Q: The target is a winged helix-turn-helix domain-containing protein from Bacteroidota.

Target sequence: MTDKLKYYEALKLSNGRLNEIELGEKLGINEARTQELIAILLSEYKIAYAINGYCNYSIFSKARARPNSR

Starting minibinder: SVVDEARRTRRRILREAPDLEGVQRGIDESGRLIESLAEQARRARGEEREALIEAIAIFVGLDRRASRLHEANARAAQ

This is the structural model for those sequences.
């Protein structure tokens, strides 16, 4: 209901176009809190780490879909 | 503790980051640790889980910080 859910939904919608810290800032969430939220989401396997230019975290459905992109 | 180990690992990664091979190793290691610690955290509860989450947070963004240190060193060496 929470910063976590807002951040997760925003991450899904951004589709990697914004830096993970900048995304938090747009939601009014500071860097330290964003890092904590990312750690929580990683621990829940809702997101995965992969270097991707501007944003290094993505939801699993996007990660599964990437190999088919042309 | 897992947090103390994470802090020591972060310190080493940042120390090695000015060197090109060092930053590459650090980014790869940081990513593997994020994934390993997240797997452990999913299976843990209570204080152990909270410590694992704290350790993960130490590595979140470390790739960016290490890259910035490498870039700064490369510019200073010009």
């Amino acid at each position: 209901m929470t910063d976590k859910l807002k951040y997760y939904e925003a991450l899904k919608l951004s589709n990697g176009r914004l830096n993970e810290i900048e995304l938090g800032e747009k939601l009014g969430i500071n860097e330290a809190r964003t890092q904590e939220l990312i750690a929580i989401l990683l621990s829940e396997y809702k997101i995965a780490y992969a270097i991707n230019g501007y944003c290094n975290y993505s939801i699993f459905s996007k990660a599964r879909a990437r190999p088919n992109s042309r | 503790s897992v947090v103390d180990e994470a802090r020591r690992t972060r310190r080493r990664i940042l120390r090695e980051a000015p060197d090109l091979e060092g930053v590459q190793r650090g980014i790869d290691e940081s990513g593997r640790l994020i994934e390993s610690l997240a797997e452990q955290a999913r299976r843990a509860r209570g204080e152990e889980r909270e410590a694992l989450i704290e350790a993960i947070a130490i590595f979140v963004g470390l790739d960016r910080r290490a890259s910035r240190l490498h870039e700064a060193n490369a510019r200073a060496a010009q």

A: Every judgment of binding here, like every structure, comes from computation rather than experiment.

Q: With the starting design as the template, is swapping Arg49 to Leu and Asp63 to Tyr neutral for binding?

A: No, it is predicted to be strongly detrimental. In the template, both residues sit on the binder's third helix, where Arg49 hydrogen-bonds to target Ser43, and Asp63 to target Tyr49 and Asn56. The variant cannot be placed reliably on the target. Losing those polar links is a plausible cause, but neither swap can be singled out.

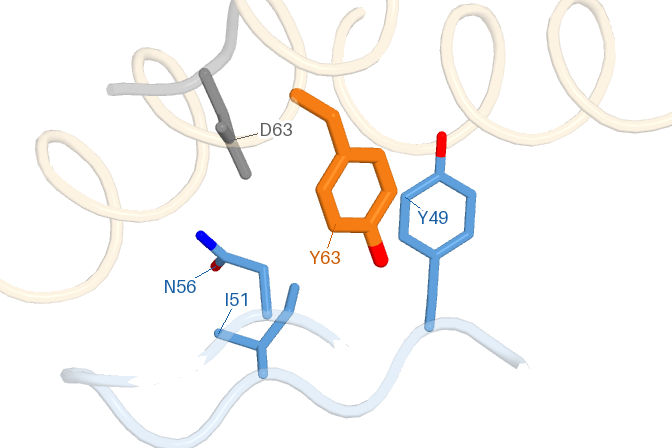
Binder Asp63 to Tyr, with the old side chain gray, the new one orange, and target Tyr49, Ile51 and Asn56 blue. In every panel, a dashed line is a polar contact in that particular model; the text follows the consensus of the predictions, so the two can differ.

Q: Can Arg64 to Ile be regarded as beneficial for engaging the target?

A: No, it is predicted to be inconsequential. Arg64, on the third helix, lies against target Asn19, forms a salt bridge with Glu20 and hydrogen-bonds to the backbone of Tyr54. Isoleucine trades these for packing against target Glu20 and Ile21. New hydrogen bonds, from binder Asp63 to target Tyr57 and binder Ser67 to target Asn56, may compensate.

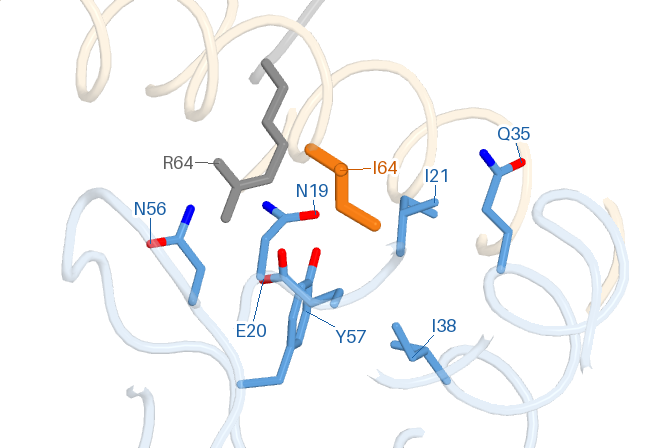
Binder Arg64 to Ile, among target residues including Asn19, Glu20 and Ile21.

Q: Does Ala38 to Tyr give better affinity than the template has?

A: No, poorer predicted affinity. Ala38, on the second helix, rests against target Leu42. Tyrosine keeps that contact and reaches target Tyr45, but binder Val60 loses touch with target Tyr57. The large ring may shift how the helices sit, adding one contact at the expense of another.

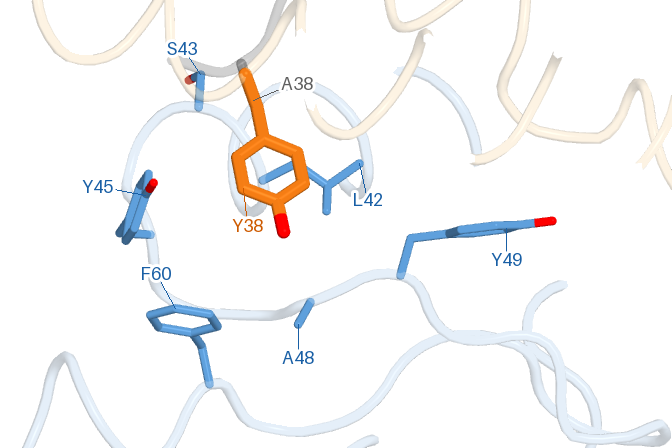
Binder Ala38 to Tyr, near target Leu42, Tyr45 and Tyr49.

Q: Is Ile27 to Trp, together with Arg64 to Thr, a neutral change?

A: Yes, neutral in the prediction. On the second helix, tryptophan meets target Ile51 just as isoleucine does. Threonine gives up the arginine's salt bridge and backbone hydrogen bond and only grazes the target. Binder Arg68, however, gains a salt bridge with target Glu31, which may offset the loss.

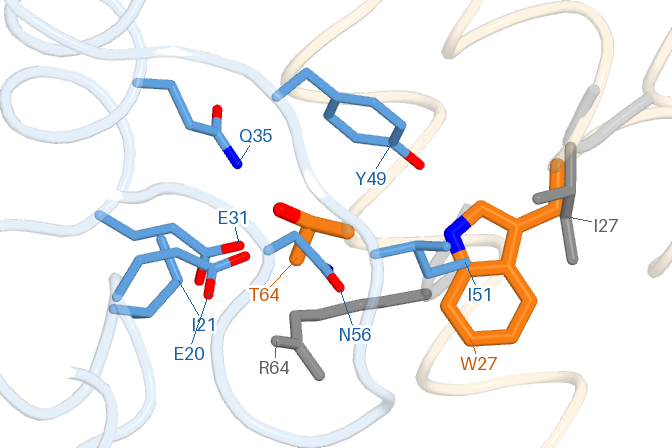
Binder Ile27 to Trp and Arg64 to Thr, with target residues including Glu20, Glu31 and Ile51.

Q: Can Arg64 to His be counted as beneficial?

A: No, its computed effect is negligible. Histidine leans on target Ile21 in place of the arginine's polar contacts, while binder Glu35 comes to rest against target Tyr49. This template seems able to make up for the missing salt bridge with other contacts.

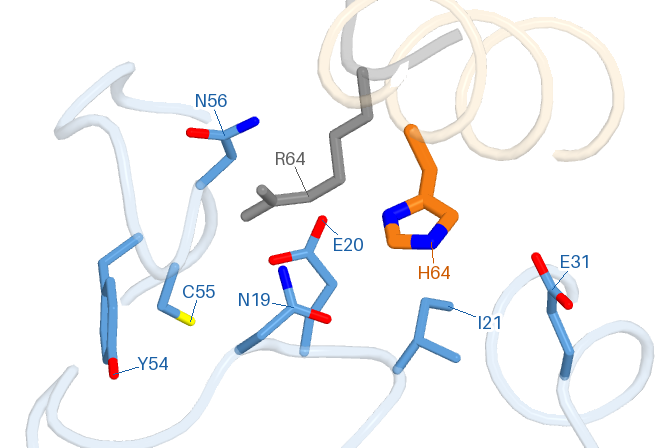
Binder Arg64 to His, beside target Asn19, Glu20 and Ile21.

Q: Do Gly31 to Ile and Ile53 to Leu improve on the template's affinity?

A: No, the modelled affinity is poorer. Gly31, on the second helix, hardly reaches target Tyr49. Isoleucine presses against that ring, and binder Ile34 loses its own contact with it. On the third helix, Leu53 keeps target Ala39 and Ile40 but lets go of Ser43, as does binder Ala41. Binder Ala57 newly meets target Gln35, apparently without making up the difference. Either the added bulk or the altered branching could be responsible.

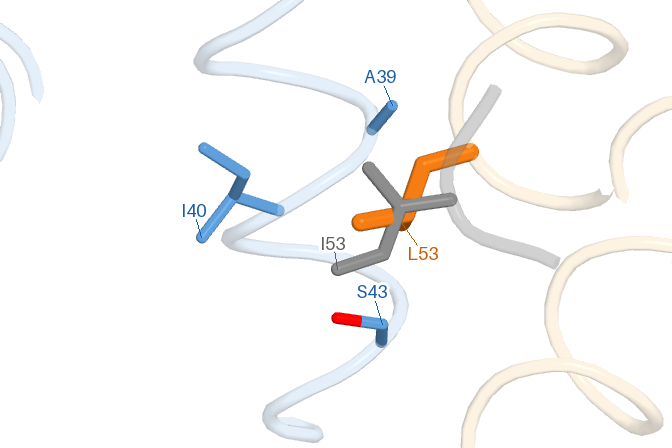
Binder Ile53 to Leu, with target Ala39, Ile40 and Ser43.

Q: Is Gly61 to Ser neutral as far as binding goes?

A: No, it is predicted to be highly beneficial, and this variant becomes the template. Local contacts do not explain it: on the third helix, glycine merely brushes target Tyr57, and serine merely brushes Gln35. Elsewhere, binder Ala38 moves from target Leu42 to Tyr45, binder Ile56 picks up Leu42, and binder Arg64 reaches target Ile21, while binder Ile34 and Ala41 lose contacts. The binder may be settling differently as a whole.

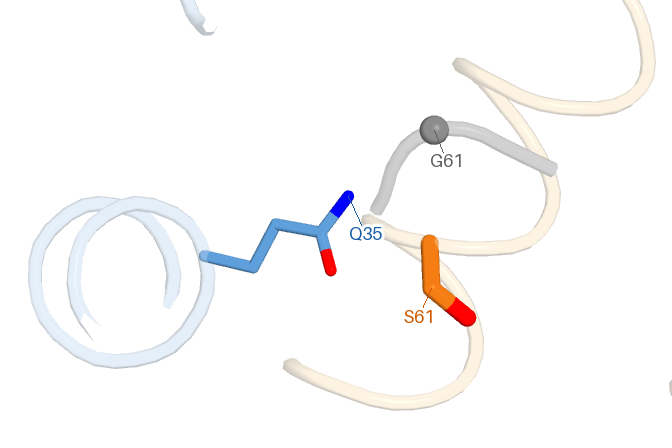
Binder Gly61 to Ser, near target Gln35.

Q: Can Val23 to Ser, with Ser61 back to Gly, be regarded as beneficial?

A: Yes, the pair is predicted to help, and it gives the new template. Position 23, on the second helix, has no lasting contact with the target as either residue, and position 61 only skims target Gln35 either way. Binder Ile34 and Glu35 settle against target Tyr49, and binder Ala38 returns from target Tyr45 to Leu42, although binder Glu39 and Ile56 lose contacts. Ser23 is now the sole difference from the start, so its benefit over that design is presumably indirect, perhaps through how the helices sit together.

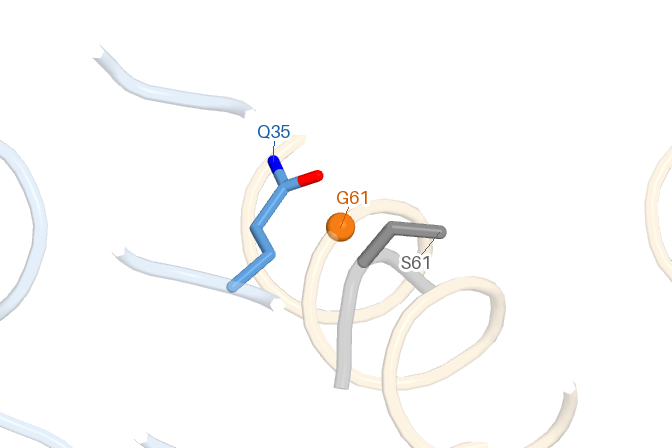
Binder Ser61 to Gly, near target Gln35.

Q: Does Ile53 to Tyr give better affinity than this template has?

A: No, predicted affinity is about equal. Isoleucine here covers target Ala39 and Ser43, and tyrosine adds Ile40. This part of the target helix seems to have room for a ring without rewarding it.

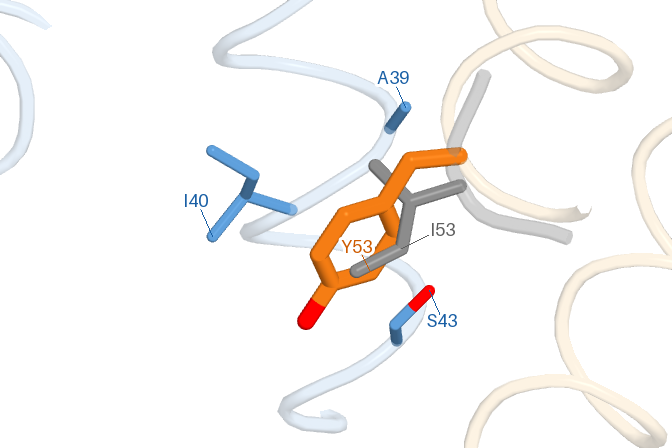
Binder Ile53 to Tyr, with target Ala39, Ile40 and Ser43.

Q: Is Arg42 to Gln plus Val60 to His a neutral change?

A: No, it is computed to be severely detrimental. On the second helix, glutamine preserves the arginine's contacts. On the third, Val60 nestles among target Gln35, Ile38 and Tyr57. Histidine keeps those neighbours and adds a hydrogen bond to target Glu20, while binder Arg64 loses target Asn19. A larger, polar ring may suit this partly hydrophobic spot poorly, though this variant alone cannot separate the swaps.

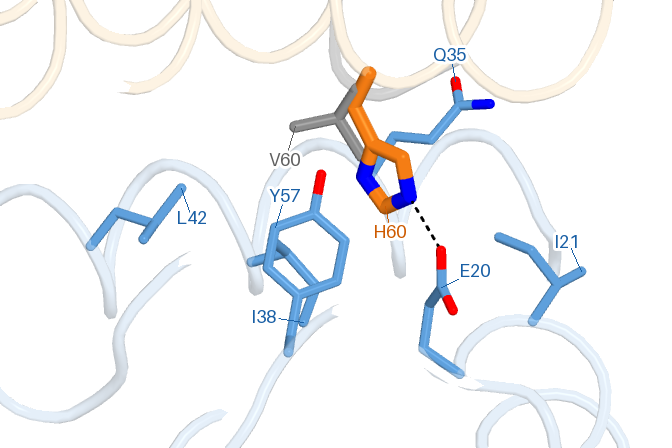
Binder Val60 to His, among target residues including Glu20, Gln35, Ile38 and Tyr57.

Q: Can Arg15 to Glu with Arg49 to Lys be considered beneficial?

A: No, together they are predicted to be inconsequential. Position 15, on the first helix, makes no sustained target contact with either charge. Arg49 hydrogen-bonds to target Ser43, including its backbone, whereas lysine scarcely reaches it. Those bonds appear dispensable, at least in this pairing.

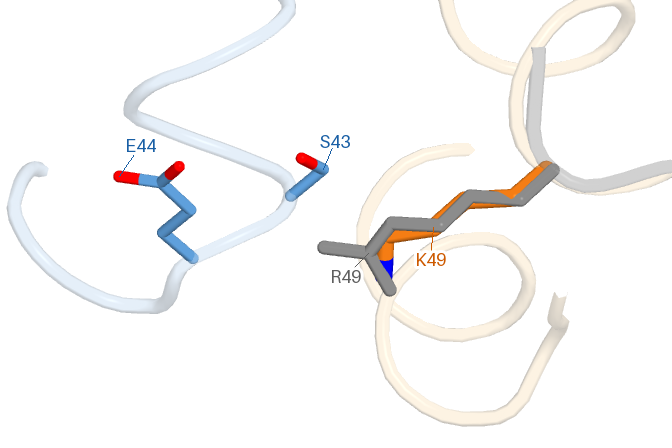
Binder Arg49 to Lys, beside target Ser43 and Glu44.

Q: Does Arg42 to Gln by itself give better affinity than the template?

A: No, expected affinity is about the same. Both side chains hydrogen-bond to the backbone of target Leu42 and lie against Ser43 and Tyr45, so a neutral donor seems sufficient. This points to Val60 to His as the likely source of the earlier pair's large loss.

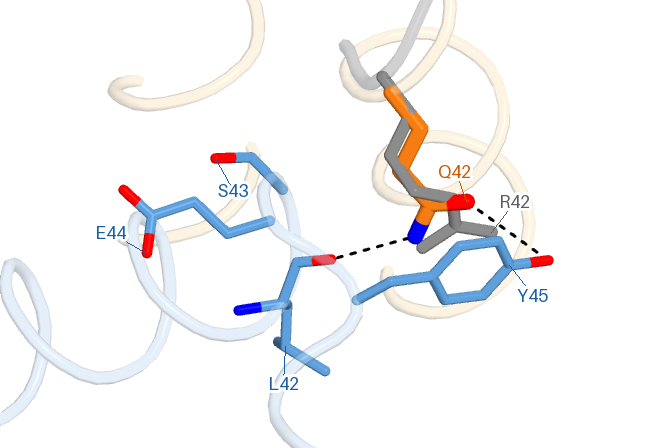
Binder Arg42 to Gln, with target Leu42, Ser43, Glu44 and Tyr45.

Q: Is Arg64 to Ser neutral for binding?

A: No, it is predicted to be detrimental. Serine only grazes target Glu20 and Ile21, forfeiting the salt bridge and the contacts with target Asn19 and Tyr54. Binder Asp63 also ends up near target Glu20, a like charge. The replacements tolerated earlier come with new contacts elsewhere and sit in a different template, either of which might explain the contrast.

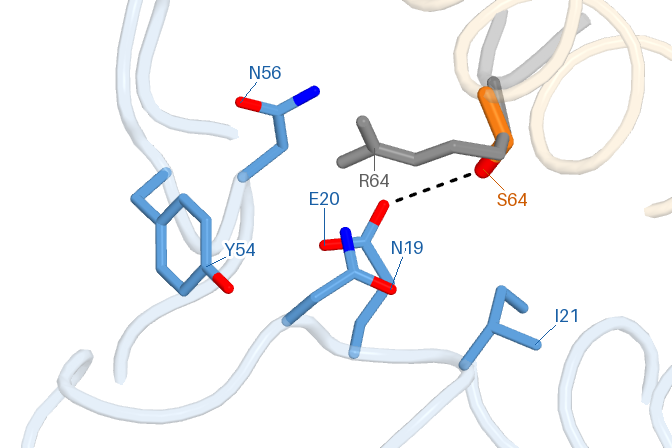
Binder Arg64 to Ser, near target Asn19, Glu20, Ile21 and Tyr54.

Q: Can Gly31 to Met be regarded as helping the binder engage?

A: No, it is predicted to be very harmful. Methionine lies against target Tyr49, which glycine hardly touches, but binder Glu35 loses that ring. Binder Ala57 and Arg64 also part from target Gln35 and Asn19, respectively. Glycine probably leaves room for the tyrosine, and bulk here may wedge the surfaces apart, which also fits the variant carrying Ile31.

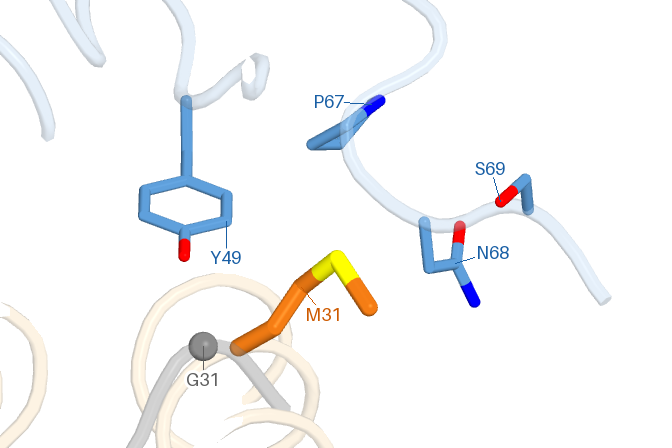
Binder Gly31 to Met, with target Tyr49, Pro67, Asn68 and Ser69.

Q: Does Arg64 to Lys give better affinity than the template has?

A: No, poorer computed affinity. Lysine keeps the salt bridge to target Glu20 and touches Ile21, but loses Asn19 and the hydrogen bond to the Tyr54 backbone. Binder Ala57 leaves target Gln35, and binder Asp63 again sits near target Glu20. Charge alone seems insufficient in this template, where arginine's broad, branched tip can serve several partners at once.

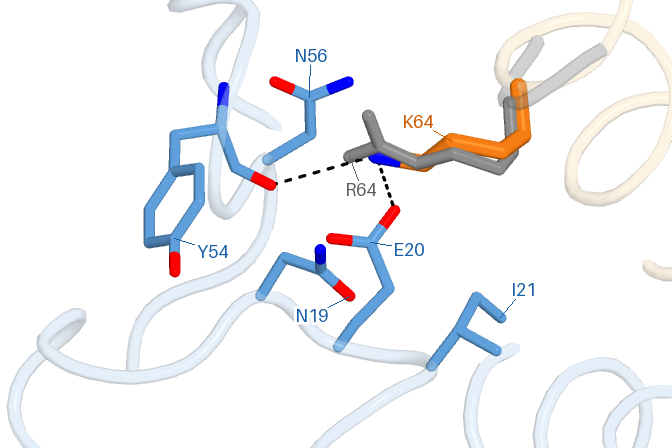
Binder Arg64 to Lys, beside target Asn19, Glu20, Ile21 and Tyr54.

Q: Is Ala41 to His, combined with Arg49 to Tyr, a neutral change?

A: No, predicted binding is far weaker. Ala41, on the second helix, lightly touches target Ser43, and histidine packs against it and forms a hydrogen bond. Binder Tyr49, meanwhile, loses the arginine's bonds to that serine and finds no stable partner. Crowding at position 41 or the loss of a flexible, charged residue at 49 could be the cause.

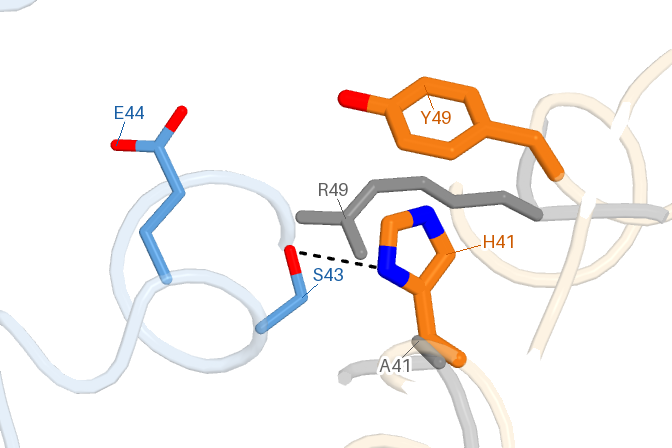
Binder Ala41 to His and Arg49 to Tyr, with target Ser43 and Glu44.

Q: Can Ala38 to Ser be regarded as beneficial?

A: No, it makes little difference to modelled binding. Serine rests on target Leu42 as alanine does, and comparison with tyrosine suggests that small size matters more here than polarity. Binder Asp63 approaches target Glu20 in this variant too, so that proximity alone is unlikely to explain the losses at position 64.

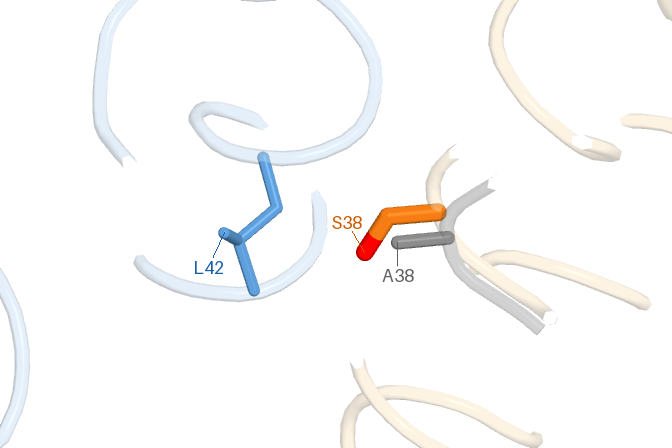
Binder Ala38 to Ser, next to target Leu42.

Q: Which design comes out best overall?

A: The template carrying Val23 to Ser, with glycine back at position 61. It is predicted to bind far better than the start, and its interface is modelled with confidence.

Its sequence: SVVDEARRTRRRILREAPDLEGSQRGIDESGRLIESLAEQARRARGEEREALIEAIAIFVGLDRRASRLHEANARAAQ

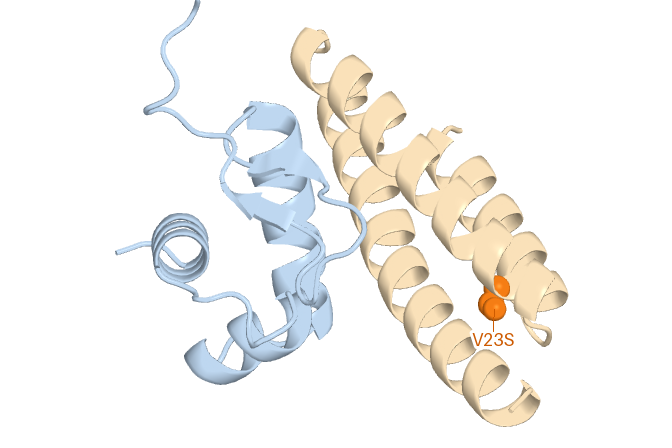
The whole final complex, with the target pale blue, the binder pale orange and the side chain from Val23 to Ser as orange spheres.

Q: What does this target want from a binder?

A: The predictions favor compact hydrophobic residues along the binder's third helix, with Ile53, Ile56, Ala57 and Val60 covering the target surface around Gln35, Ile38, Ala39 and Tyr57. Position 53 accepts tyrosine, but histidine at 60 looks costly. Polar contacts border this patch: binder Asp63 bonds to target Tyr49 and Asn56, and binder Arg64 and Arg68 pair with target Glu20 and Glu31. In the best design, arginine at 64 is preferred to lysine or serine, although the starting design tolerates other replacements.

On the second helix, the predictions favor glycine at 31, with Ile34 and Glu35 against target Tyr49, and a small residue at 38 against target Leu42. Binder position 42 takes either arginine or glutamine as a hydrogen-bond donor, and serine is favored over valine at 23, away from the interface. At binder position 49, arginine or lysine is the safer choice, since leucine and tyrosine appear only in pairs that fare much worse. Above all, the predictions argue against bulk at 31 and 38, where a large side chain gains a local contact while others are lost across the interface.